# Nanobody substitutions against a bacterial B12-binding N-terminal domain-containing protein

The target is a B12-binding N-terminal domain-containing protein from Bacteria.

Target sequence: MNDTPDSNMPEDDEIDLKALSDDELVEQMHDDLYDGLREEIVEGSNILLERNWAPDKVLNDALVEGMRIVGIDFRDGILFVPEVLMAANAMKGGMEVLRPLLAETGAATIGKMVAGTVKGDIHDIGKNLVV

Starting nanobody, numbered sequentially along the chain: EVQLVESGGGLVQPGGSLRLSCAASGFLFHLYAMSWVRQAPGKGLEWVATISSDGSKTDYVDSVQGRFTISRDNAKKSLYLQMNSLRAEDTAVYYCARNSYKRDDPELWFKKRGQGTLVTVSS

Modelled complex:
């Protein structure tokens, strides 16, 4: 007698990121970042770039905004260090896509500070959010 | 942030009916399959029912098949469970849960769920 979930989940419920509008994809990327889904963040970043988004817009609207949400929940005790590190790892995936392109646009300094702050300076982010 | 808020639980006699609701926010509700899970006193989580993202496909644990109906309203971002012919063994806290869209990893099941609503079936 099998009372546990199994392979009977509907097969059409995988999310096709390419089918999402720009606004939907950005919102989905915030959720994927929160959940630490690195491969999905890489895919989403590439899709927005293929849609001619500027690399700094992808960085700001999808990755920085997504990590701001993570930071609020870390401050509020909803997320803990392991969850934040998984989100930061997913953001690193997006940054690997964006970093070469950001250097070409002159936005590399902004991206470096954001990534460094999340990855290496969590104490500083938490201090600023509390104040 | 993902928020799921269950309601509609209460005390009901055997053979009675209840309708549970779940209000969802903070994610693209229409893209996700959704589930009801339950936890009886002193026991682990048990999957109850799943509904596909567009509502076209449903599945139920054998013990509730024919008695429970899962449904959703994507415009209202709401999930429902109609429970008929309730039995004492249906007594549990019922949780609304968002399925992982990486469904090949079963440990991601139930990662996001609400606080639950208590259903007590007792004479």
């Amino acid at each position: 007698m099998n009372d546990t979930p199994d392979s009977n989940m509907p097969e059409d419920d995988e999310i096709d990121l390419k089918a999402l509008s720009d606004d939907e994809l950005v919102e989905q990327m915030h959720d994927d970042l929160y959940d630490g889904l690195r491969e999905e963040i890489v895919e989403g970043s590439n899709i927005l770039l293929e849609r001619n988004w500027a690399p700094d817009k992808v960085l700001n609207d999808a990755l920085v905004e997504g990590m701001r949400i993570v930071g609020i929940d870390f401050r509020d005790g909803i997320l803990f260090v392991p969850e934040v590190l998984m989100a930061a790892n997913a953001m690193k995936g997006g940054m690997e896509v964006l970093r070469p392109l950001l250097a070409e646009t002159g936005a590399a300094t902004i991206g470096k500070m954001v990534a460094g702050t999340v990855k290496g300076d969590i104490h500083d982010i938490g201090k600023n959010l509390v104040v | 942030e993902v928020q799921l808020v269950e309601s509609g639980g209460g005390l009901v006699q055997p053979g009675g009916s209840l309708r549970l609701s779940c209000a969802a926010s903070g994610f693209l509700f229409h893209l996700y399959a959704m589930s009801w899970v339950r936890q009886a006193p002193g026991k682990g989580l048990e999957w109850v029912a799943t509904i596909s993202s567009d509502g076209s496909k449903t599945d139920y644990v054998d013990s509730v098949q024919g008695r429970f109906t899962i449904s959703r309203d994507n415009a209202k971002k709401s999930l429902y469970l109609q429970m008929n012919s309730l039995r004492a063994e249906d007594t549990a806290v019922y949780y609304c849960a968002r399925n992982s869209y990486k469904r090949d990893d079963p440990e991601l099941w139930f990662k996001k769920r609400g606080q639950g609503t208590l259903v007590t079936v007792s004479s």

All structures and effects on binding described here are computed predictions, not measurements.

## Candidate 1

The binder's histidine 30 in CDR1 and lysine 102 in CDR3 both change to arginine. Predicted binding is essentially unchanged, so the starting design remains the incumbent.

His30 only grazes the target's Glu24, whereas Arg30 forms a salt bridge with it. Position 102 meanwhile gives up its salt bridge to target Glu40 and rests against target Leu37. One ion pair is gained and another lost, and the two may cancel.

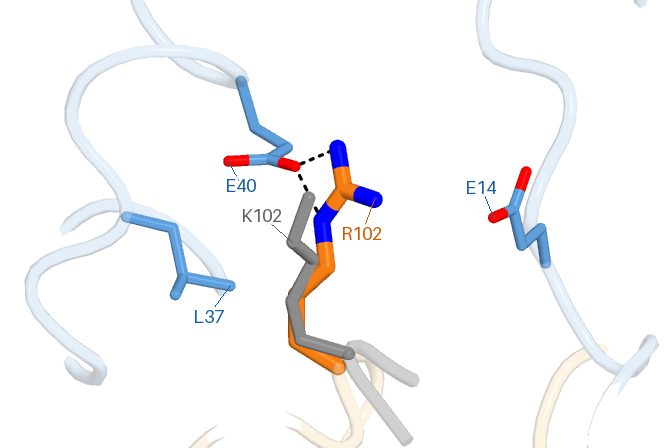
Lysine 102 to arginine, with the old side chain in gray, the new one in orange, and target Glu14, Leu37 and Glu40 in blue. Each close-up shows one of several predicted models, with close polar atoms joined by dashes; the description keeps to bonds found in a majority of the models.

## Candidate 2

Changing leucine 28 to valine in CDR1 and serine 52 to isoleucine in CDR2 is predicted to weaken binding greatly.

In the incumbent, Leu28 lies against target Glu24 and Glu27, and Ser52 against target Pro10. The candidate cannot be placed reliably on the target, so its contacts are unknown. Valine may be too short for the first site, or isoleucine too bulky for the second.

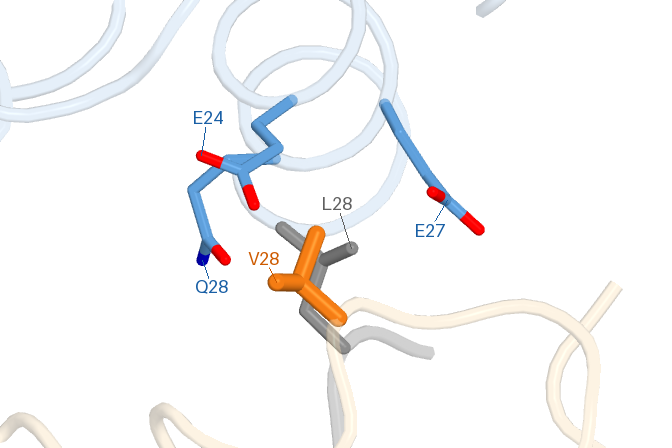
Leucine 28 to valine, beside target Glu24, Glu27 and Gln28.

## Candidate 3

The substitutions are aspartate 54 to lysine in CDR2 and lysine 102 to tyrosine in CDR3. Computed binding goes down sharply.

Asp54 sits near the like-charged target Asp12, so reversing its charge looks sensible in isolation. Tyrosine, however, cannot keep the salt bridge from Lys102 to target Glu40. That loss may contribute, but no dependable complex emerges to show which substitution does the harm.

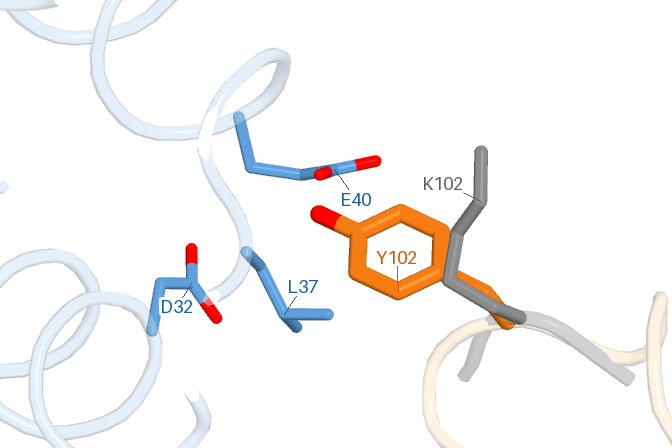
Lysine 102 to tyrosine, with target Asp32, Leu37 and Glu40.

## Candidate 4

With serine 53 changed to tyrosine in CDR2 and tyrosine 101 to tryptophan in CDR3, the nanobody is predicted to bind much more weakly.

The incumbent's Ser53 hydrogen-bonds to target Asp13. Its Tyr101 lies among target Ile15, Asp32 and Glu40 and hydrogen-bonds to that aspartate. Both replacements are larger and could crowd these sites, though the new binding mode is too uncertain to tell.

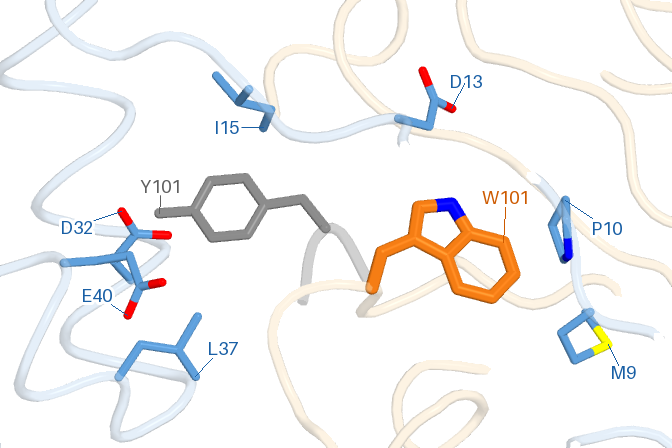
Tyrosine 101 to tryptophan, among target residues including Ile15, Asp32, Leu37 and Glu40.

## Candidate 5

Two CDR1 residues change, leucine 28 to glycine and leucine 31 to valine. Predicted affinity falls.

Leu28 covers target Glu24 and Glu27, while Leu31 meets the hydrophobic target pair Ile15 and Leu20. Shortening both probably removes useful packing, and glycine may also loosen the loop. The candidate has no trustworthy placement to confirm this.

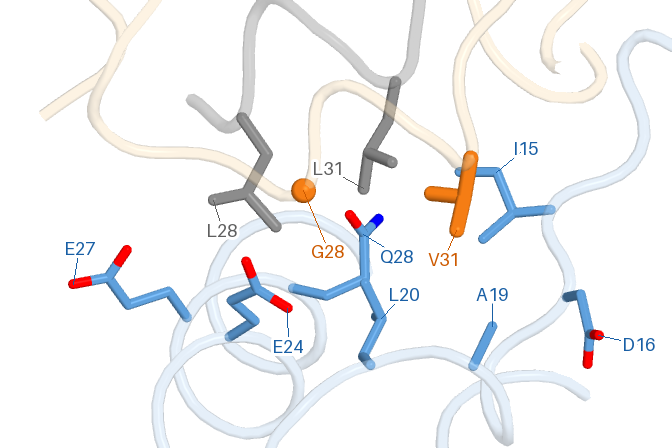
Leucine 31 to valine and leucine 28 to glycine, near target Ile15, Leu20, Glu24 and Glu27.

## Candidate 6

Changing the binder's leucine 28 to asparagine and tyrosine 101 to arginine leaves predicted binding about the same, and the incumbent stays.

Asn28 hydrogen-bonds to the target's Gln28 and Glu24 backbone, where leucine offered only packing. Arg101 turns tyrosine's hydrogen bond with target Asp32 into a salt bridge and lies against target Ile15 and Leu37. The nanobody shifts, pairing its Lys111 with target Glu83 and moving its Ser53 from target Asp13 to Asp12. The gains and losses appear to balance.

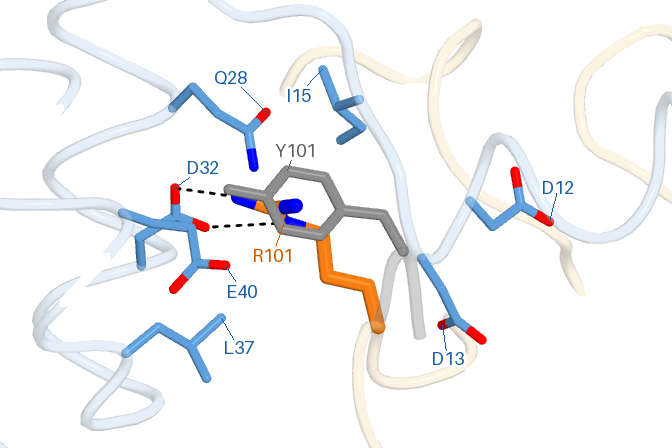
Tyrosine 101 to arginine, with target residues including Ile15, Asp32 and Leu37.

## Candidate 7

This candidate changes leucine 28 to asparagine, lysine 57 to phenylalanine in CDR2, and tyrosine 101 to isoleucine. Predicted binding is greatly reduced.

Lys57 only brushes target Pro10 and Asp12, and isoleucine cannot replace Tyr101's hydrogen bond to target Asp32. The new contacts are unresolved. Since Asn28 was tolerated in candidate 6, suspicion leans toward the two hydrophobic substitutions facing an acidic surface.

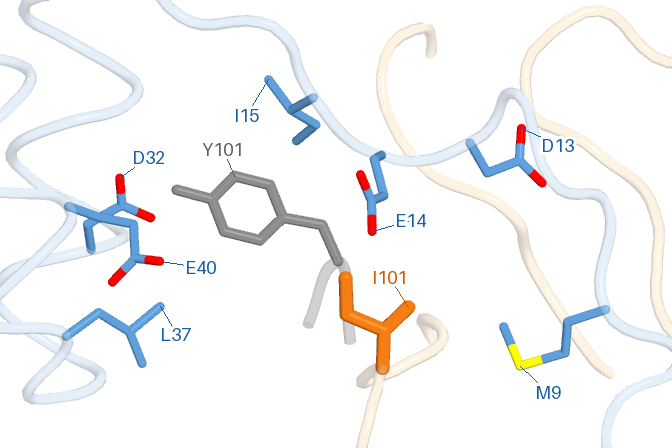
Tyrosine 101 to isoleucine, overlaid on the incumbent's pose near target Ile15, Asp32, Leu37 and Glu40.

## Candidate 8

In CDR3, tyrosine 101 goes to lysine and lysine 111 to arginine. The pair is predicted to weaken binding.

Lys101 touches target Asp12, Ile15 and Leu37 but does not engage target Asp32 as tyrosine did. Arg111, at a position that had no steady contact, merely skims target Tyr34, Ile78, Leu79 and Glu83. Positive charge alone seems insufficient at position 101.

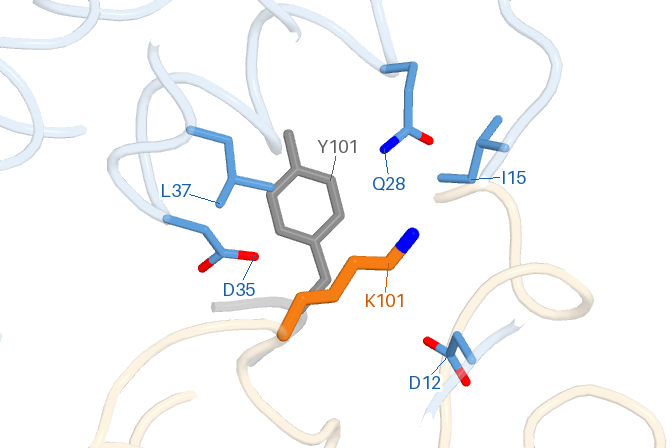
Tyrosine 101 to lysine, with the old binder overlaid on the new pose, near target Asp12, Ile15 and Leu37.

## Candidate 9

Histidine 30 changes to valine, aspartate 59 to tyrosine and arginine 98 to tyrosine, one in each CDR. Predicted affinity falls steeply.

The incumbent's Arg98 forms salt bridges with target Asp31 and Asp35, whereas Asp59 simply rests on target Asn8 and His30 hardly reaches target Glu24. Losing the arginine is the likeliest cause, but it is not tested alone and no reliable complex is obtained.

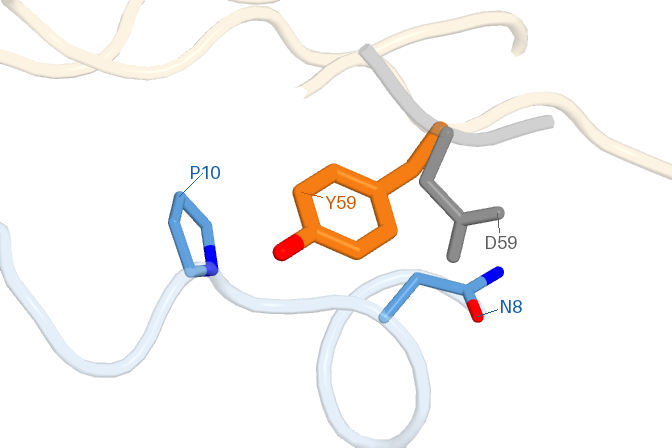
Aspartate 59 to tyrosine, beside target Asn8 and Pro10.

## Candidate 10

The binder's aspartate 54 changes to isoleucine, arginine 98 to glutamine and tyrosine 101 to asparagine. Computed binding goes down by a wide margin.

Ile54 removes a possible repulsion from target Asp12. Neutral glutamine, though, cannot form salt bridges with target Asp31 and Asp35, and asparagine offers target Ile15 much less surface than tyrosine. These losses plausibly dominate, although the docking is uncertain.

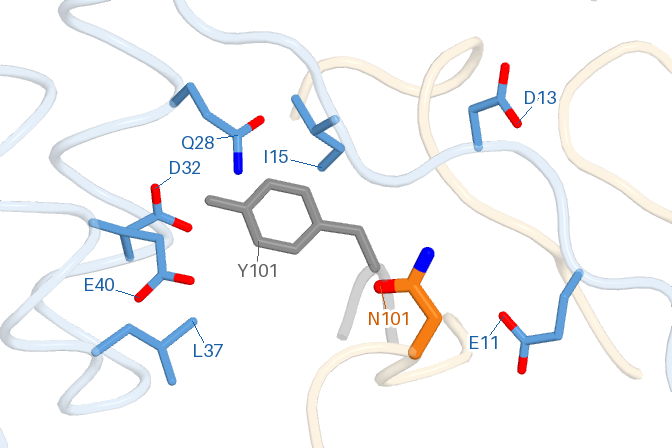
Tyrosine 101 to asparagine, near target Ile15, Asp32, Leu37 and Glu40.

## Candidate 11

Histidine 30 to phenylalanine and leucine 31 to lysine, neighbors in CDR1, give a nanobody predicted to bind far more weakly.

His30 makes little contact, but Leu31 sits on target Ile15 and Leu20. A lysine there would bring charge to a hydrophobic patch, which may be costly even on an acidic target. Without a credible structure, Phe30 cannot be ruled out as a cause.

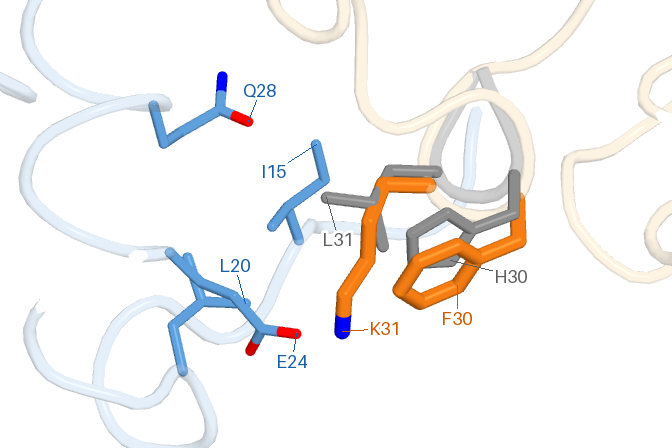
Leucine 31 to lysine and histidine 30 to phenylalanine, with target Ile15, Leu20, Glu24 and Gln28.

## Candidate 12

When leucine 28 changes to glutamine in CDR1 and lysine 112 to threonine in CDR3, predicted binding is reduced.

Threonine cannot maintain the salt bridge from Lys112 to target Asp35, and glutamine may fit less well than leucine against target Glu24 and Glu27. The candidate settles into no clear binding mode, so either could be responsible.

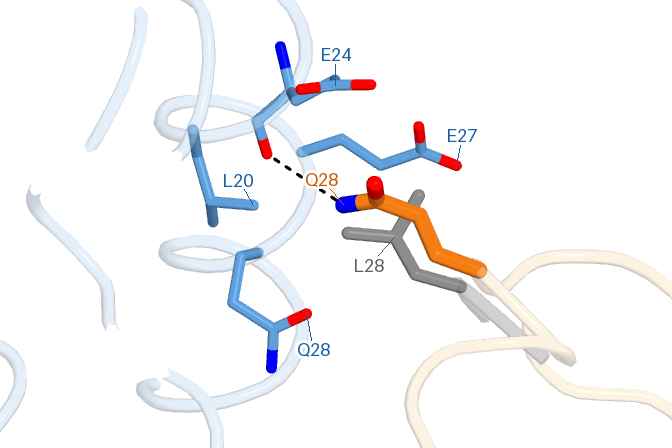
Leucine 28 to glutamine, beside target Leu20, Glu24, Glu27 and Gln28.

## Candidate 13

Three consecutive CDR3 residues change: tyrosine 101 to arginine, lysine 102 to arginine and arginine 103 to lysine. The nanobody is predicted to bind much more tightly and becomes the incumbent.

Arg101 forms a salt bridge with target Asp32 in place of tyrosine's hydrogen bond, lies along target Ile15 and Leu37, and makes a backbone hydrogen bond with target Asp35. Arg102 leaves target Glu40 to hydrogen-bond with the target backbone at Asp35 and Gly36 and touch target Met86. Lys103 loses the contacts that arginine made with target Met9 and Glu11. The nanobody also shifts, and its Ala33 gains a backbone hydrogen bond to target Asp12.

Arginine's long stem and multiple hydrogen-bond donors seem suited to this mix of hydrophobic and acidic groups. Yet Arg101 and Arg102 each appeared earlier without a net gain, so the benefit may depend on the combination.

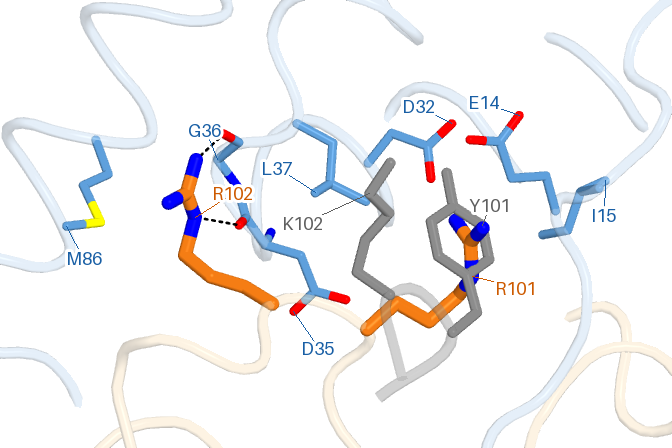
Tyrosine 101 and lysine 102 to arginine, among target Ile15, Asp32, Asp35, Gly36, Leu37 and Met86.

## Candidate 14

On the new incumbent, histidine 30 changes to arginine and proline 106 to glycine in CDR3. Predicted affinity rises, and both substitutions are carried forward.

His30 has no steady partner, whereas Arg30 forms a salt bridge with target Glu24, as in candidate 1. Gly106 gives up proline's faint contact with target Thr4, and the binder's Leu108 leaves target Asp35. The salt bridge is the simplest explanation, though glycine's flexibility could also help.

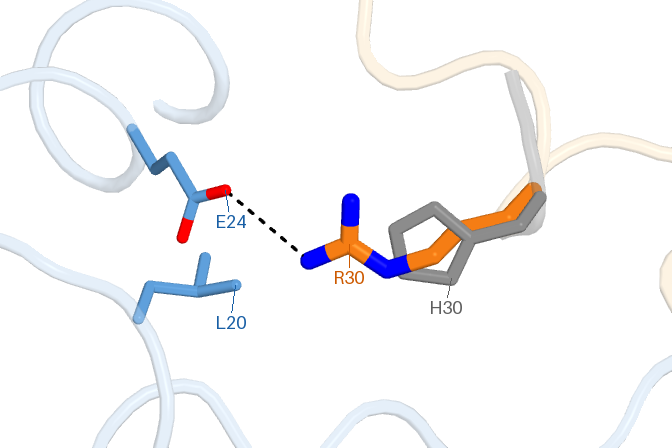
Histidine 30 to arginine, beside target Leu20 and Glu24.

## Candidate 15

Changing arginine 101 to tyrosine and lysine 103 to arginine restores two of the binder's starting residues. Computed binding goes down sharply.

Tyr101 hydrogen-bonds to target Asp32 but loses the salt bridge and the contacts with target Asp35 and Leu37. The nanobody moves, and its Ala33 releases target Asp12. A new salt bridge from Arg103 to target Glu11 evidently does not compensate, which suggests that Arg101 helps hold the incumbent's orientation.

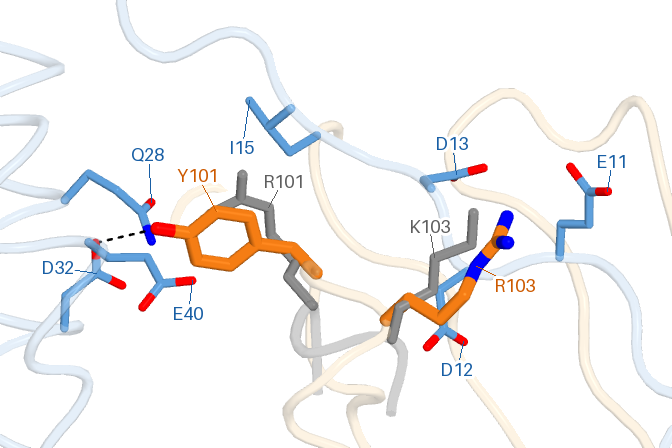
Arginine 101 to tyrosine and lysine 103 to arginine, with the old binder overlaid on the new pose, near target Glu11, Ile15 and Asp32.

## Candidate 16

The binder's lysine 57 goes to tyrosine and arginine 101 to lysine. Together they are predicted to weaken binding greatly.

Tyr57 trades a hydrogen bond with the target's Glu11 backbone for one with target Asp6. Lys101 keeps only target Ile15 and, as in candidate 8, misses target Asp32. In the shifted complex, the binder's Ala33 and Ser53 lose backbone hydrogen bonds to target Asp12. Lysine appears a poor stand-in for arginine, although Tyr57 may share the blame.

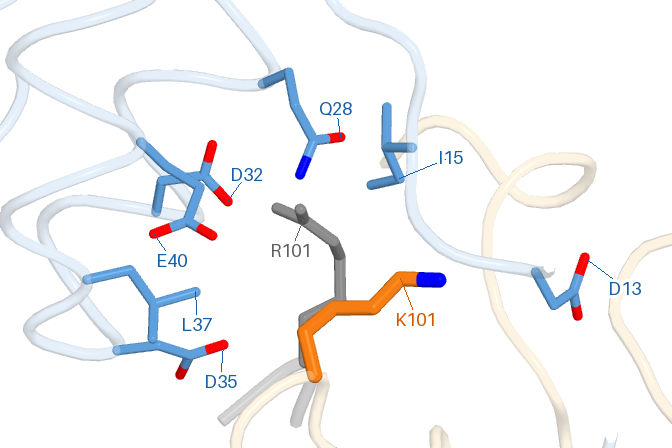
Arginine 101 to lysine, with target residues including Ile15, Asp32, Asp35 and Leu37.

## Candidate 17

Threonine 50 changes to methionine in CDR2, along with arginine 98 to valine and arginine 102 to serine in CDR3. Predicted binding is much reduced, and the incumbent stays.

Met50 keeps target Met9 but loses target Pro10. Val98 forfeits the salt bridge to target Asp31, and Ser102 only grazes target Leu37, no longer reaching target Gly36 or Met86. The binder's Ser53 also lets go of target Asp12 as the complex rearranges. Removing two well-connected arginines probably explains much of the drop.

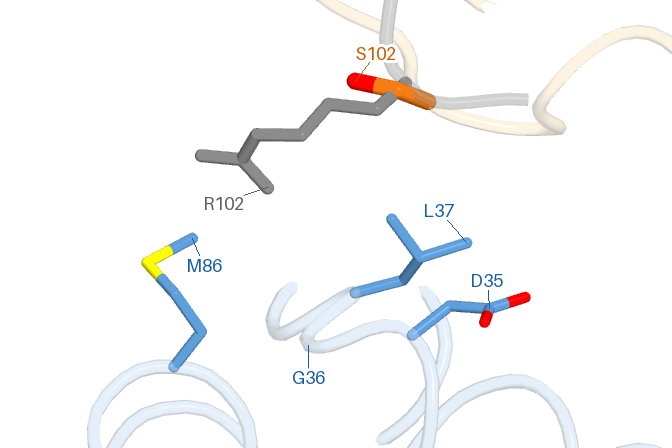
Arginine 102 to serine, with target Asp35, Gly36, Leu37 and Met86.

## Final design

The best design is candidate 14, predicted to bind far more tightly than the start. It carries Arg30, Arg101, Arg102, Lys103 and Gly106.

Final sequence: EVQLVESGGGLVQPGGSLRLSCAASGFLFRLYAMSWVRQAPGKGLEWVATISSDGSKTDYVDSVQGRFTISRDNAKKSLYLQMNSLRAEDTAVYYCARNSRRKDDGELWFKKRGQGTLVTVSS

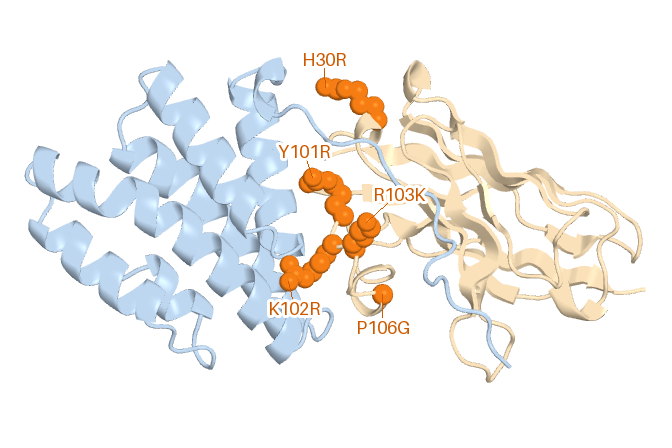
The final complex, with the target in pale blue, the binder in pale orange and the side chains that differ from the start as orange spheres.

## What this target wants from a binder

The predictions favor arginines facing the target's acidic helical surface: binder Arg30 with target Glu24, Arg98 with target Asp31, and Arg101 with target Asp32. The largest gain comes from Arg101, Arg102 and Lys103 together, with both arginines against target Leu37 and Arg102 bonded to the target's Gly36 backbone. The binder's Lys112 adds a salt bridge to target Asp73.

Around these charges, the predictions favor keeping binder Leu28 and Leu31 against target Leu20 and Ile15, and a small polar Ser53 beside target Asp12. The binder's Trp47, Thr50 and Trp109 cover the target's N-terminal loop, though the tryptophans were never varied.

The predictions disfavor candidates that put lysine at 101, remove the charge at 98, 102 or 112, shorten the CDR1 leucines, or add bulk in CDR2. Every candidate combines substitutions, so these preferences for single positions remain inferences.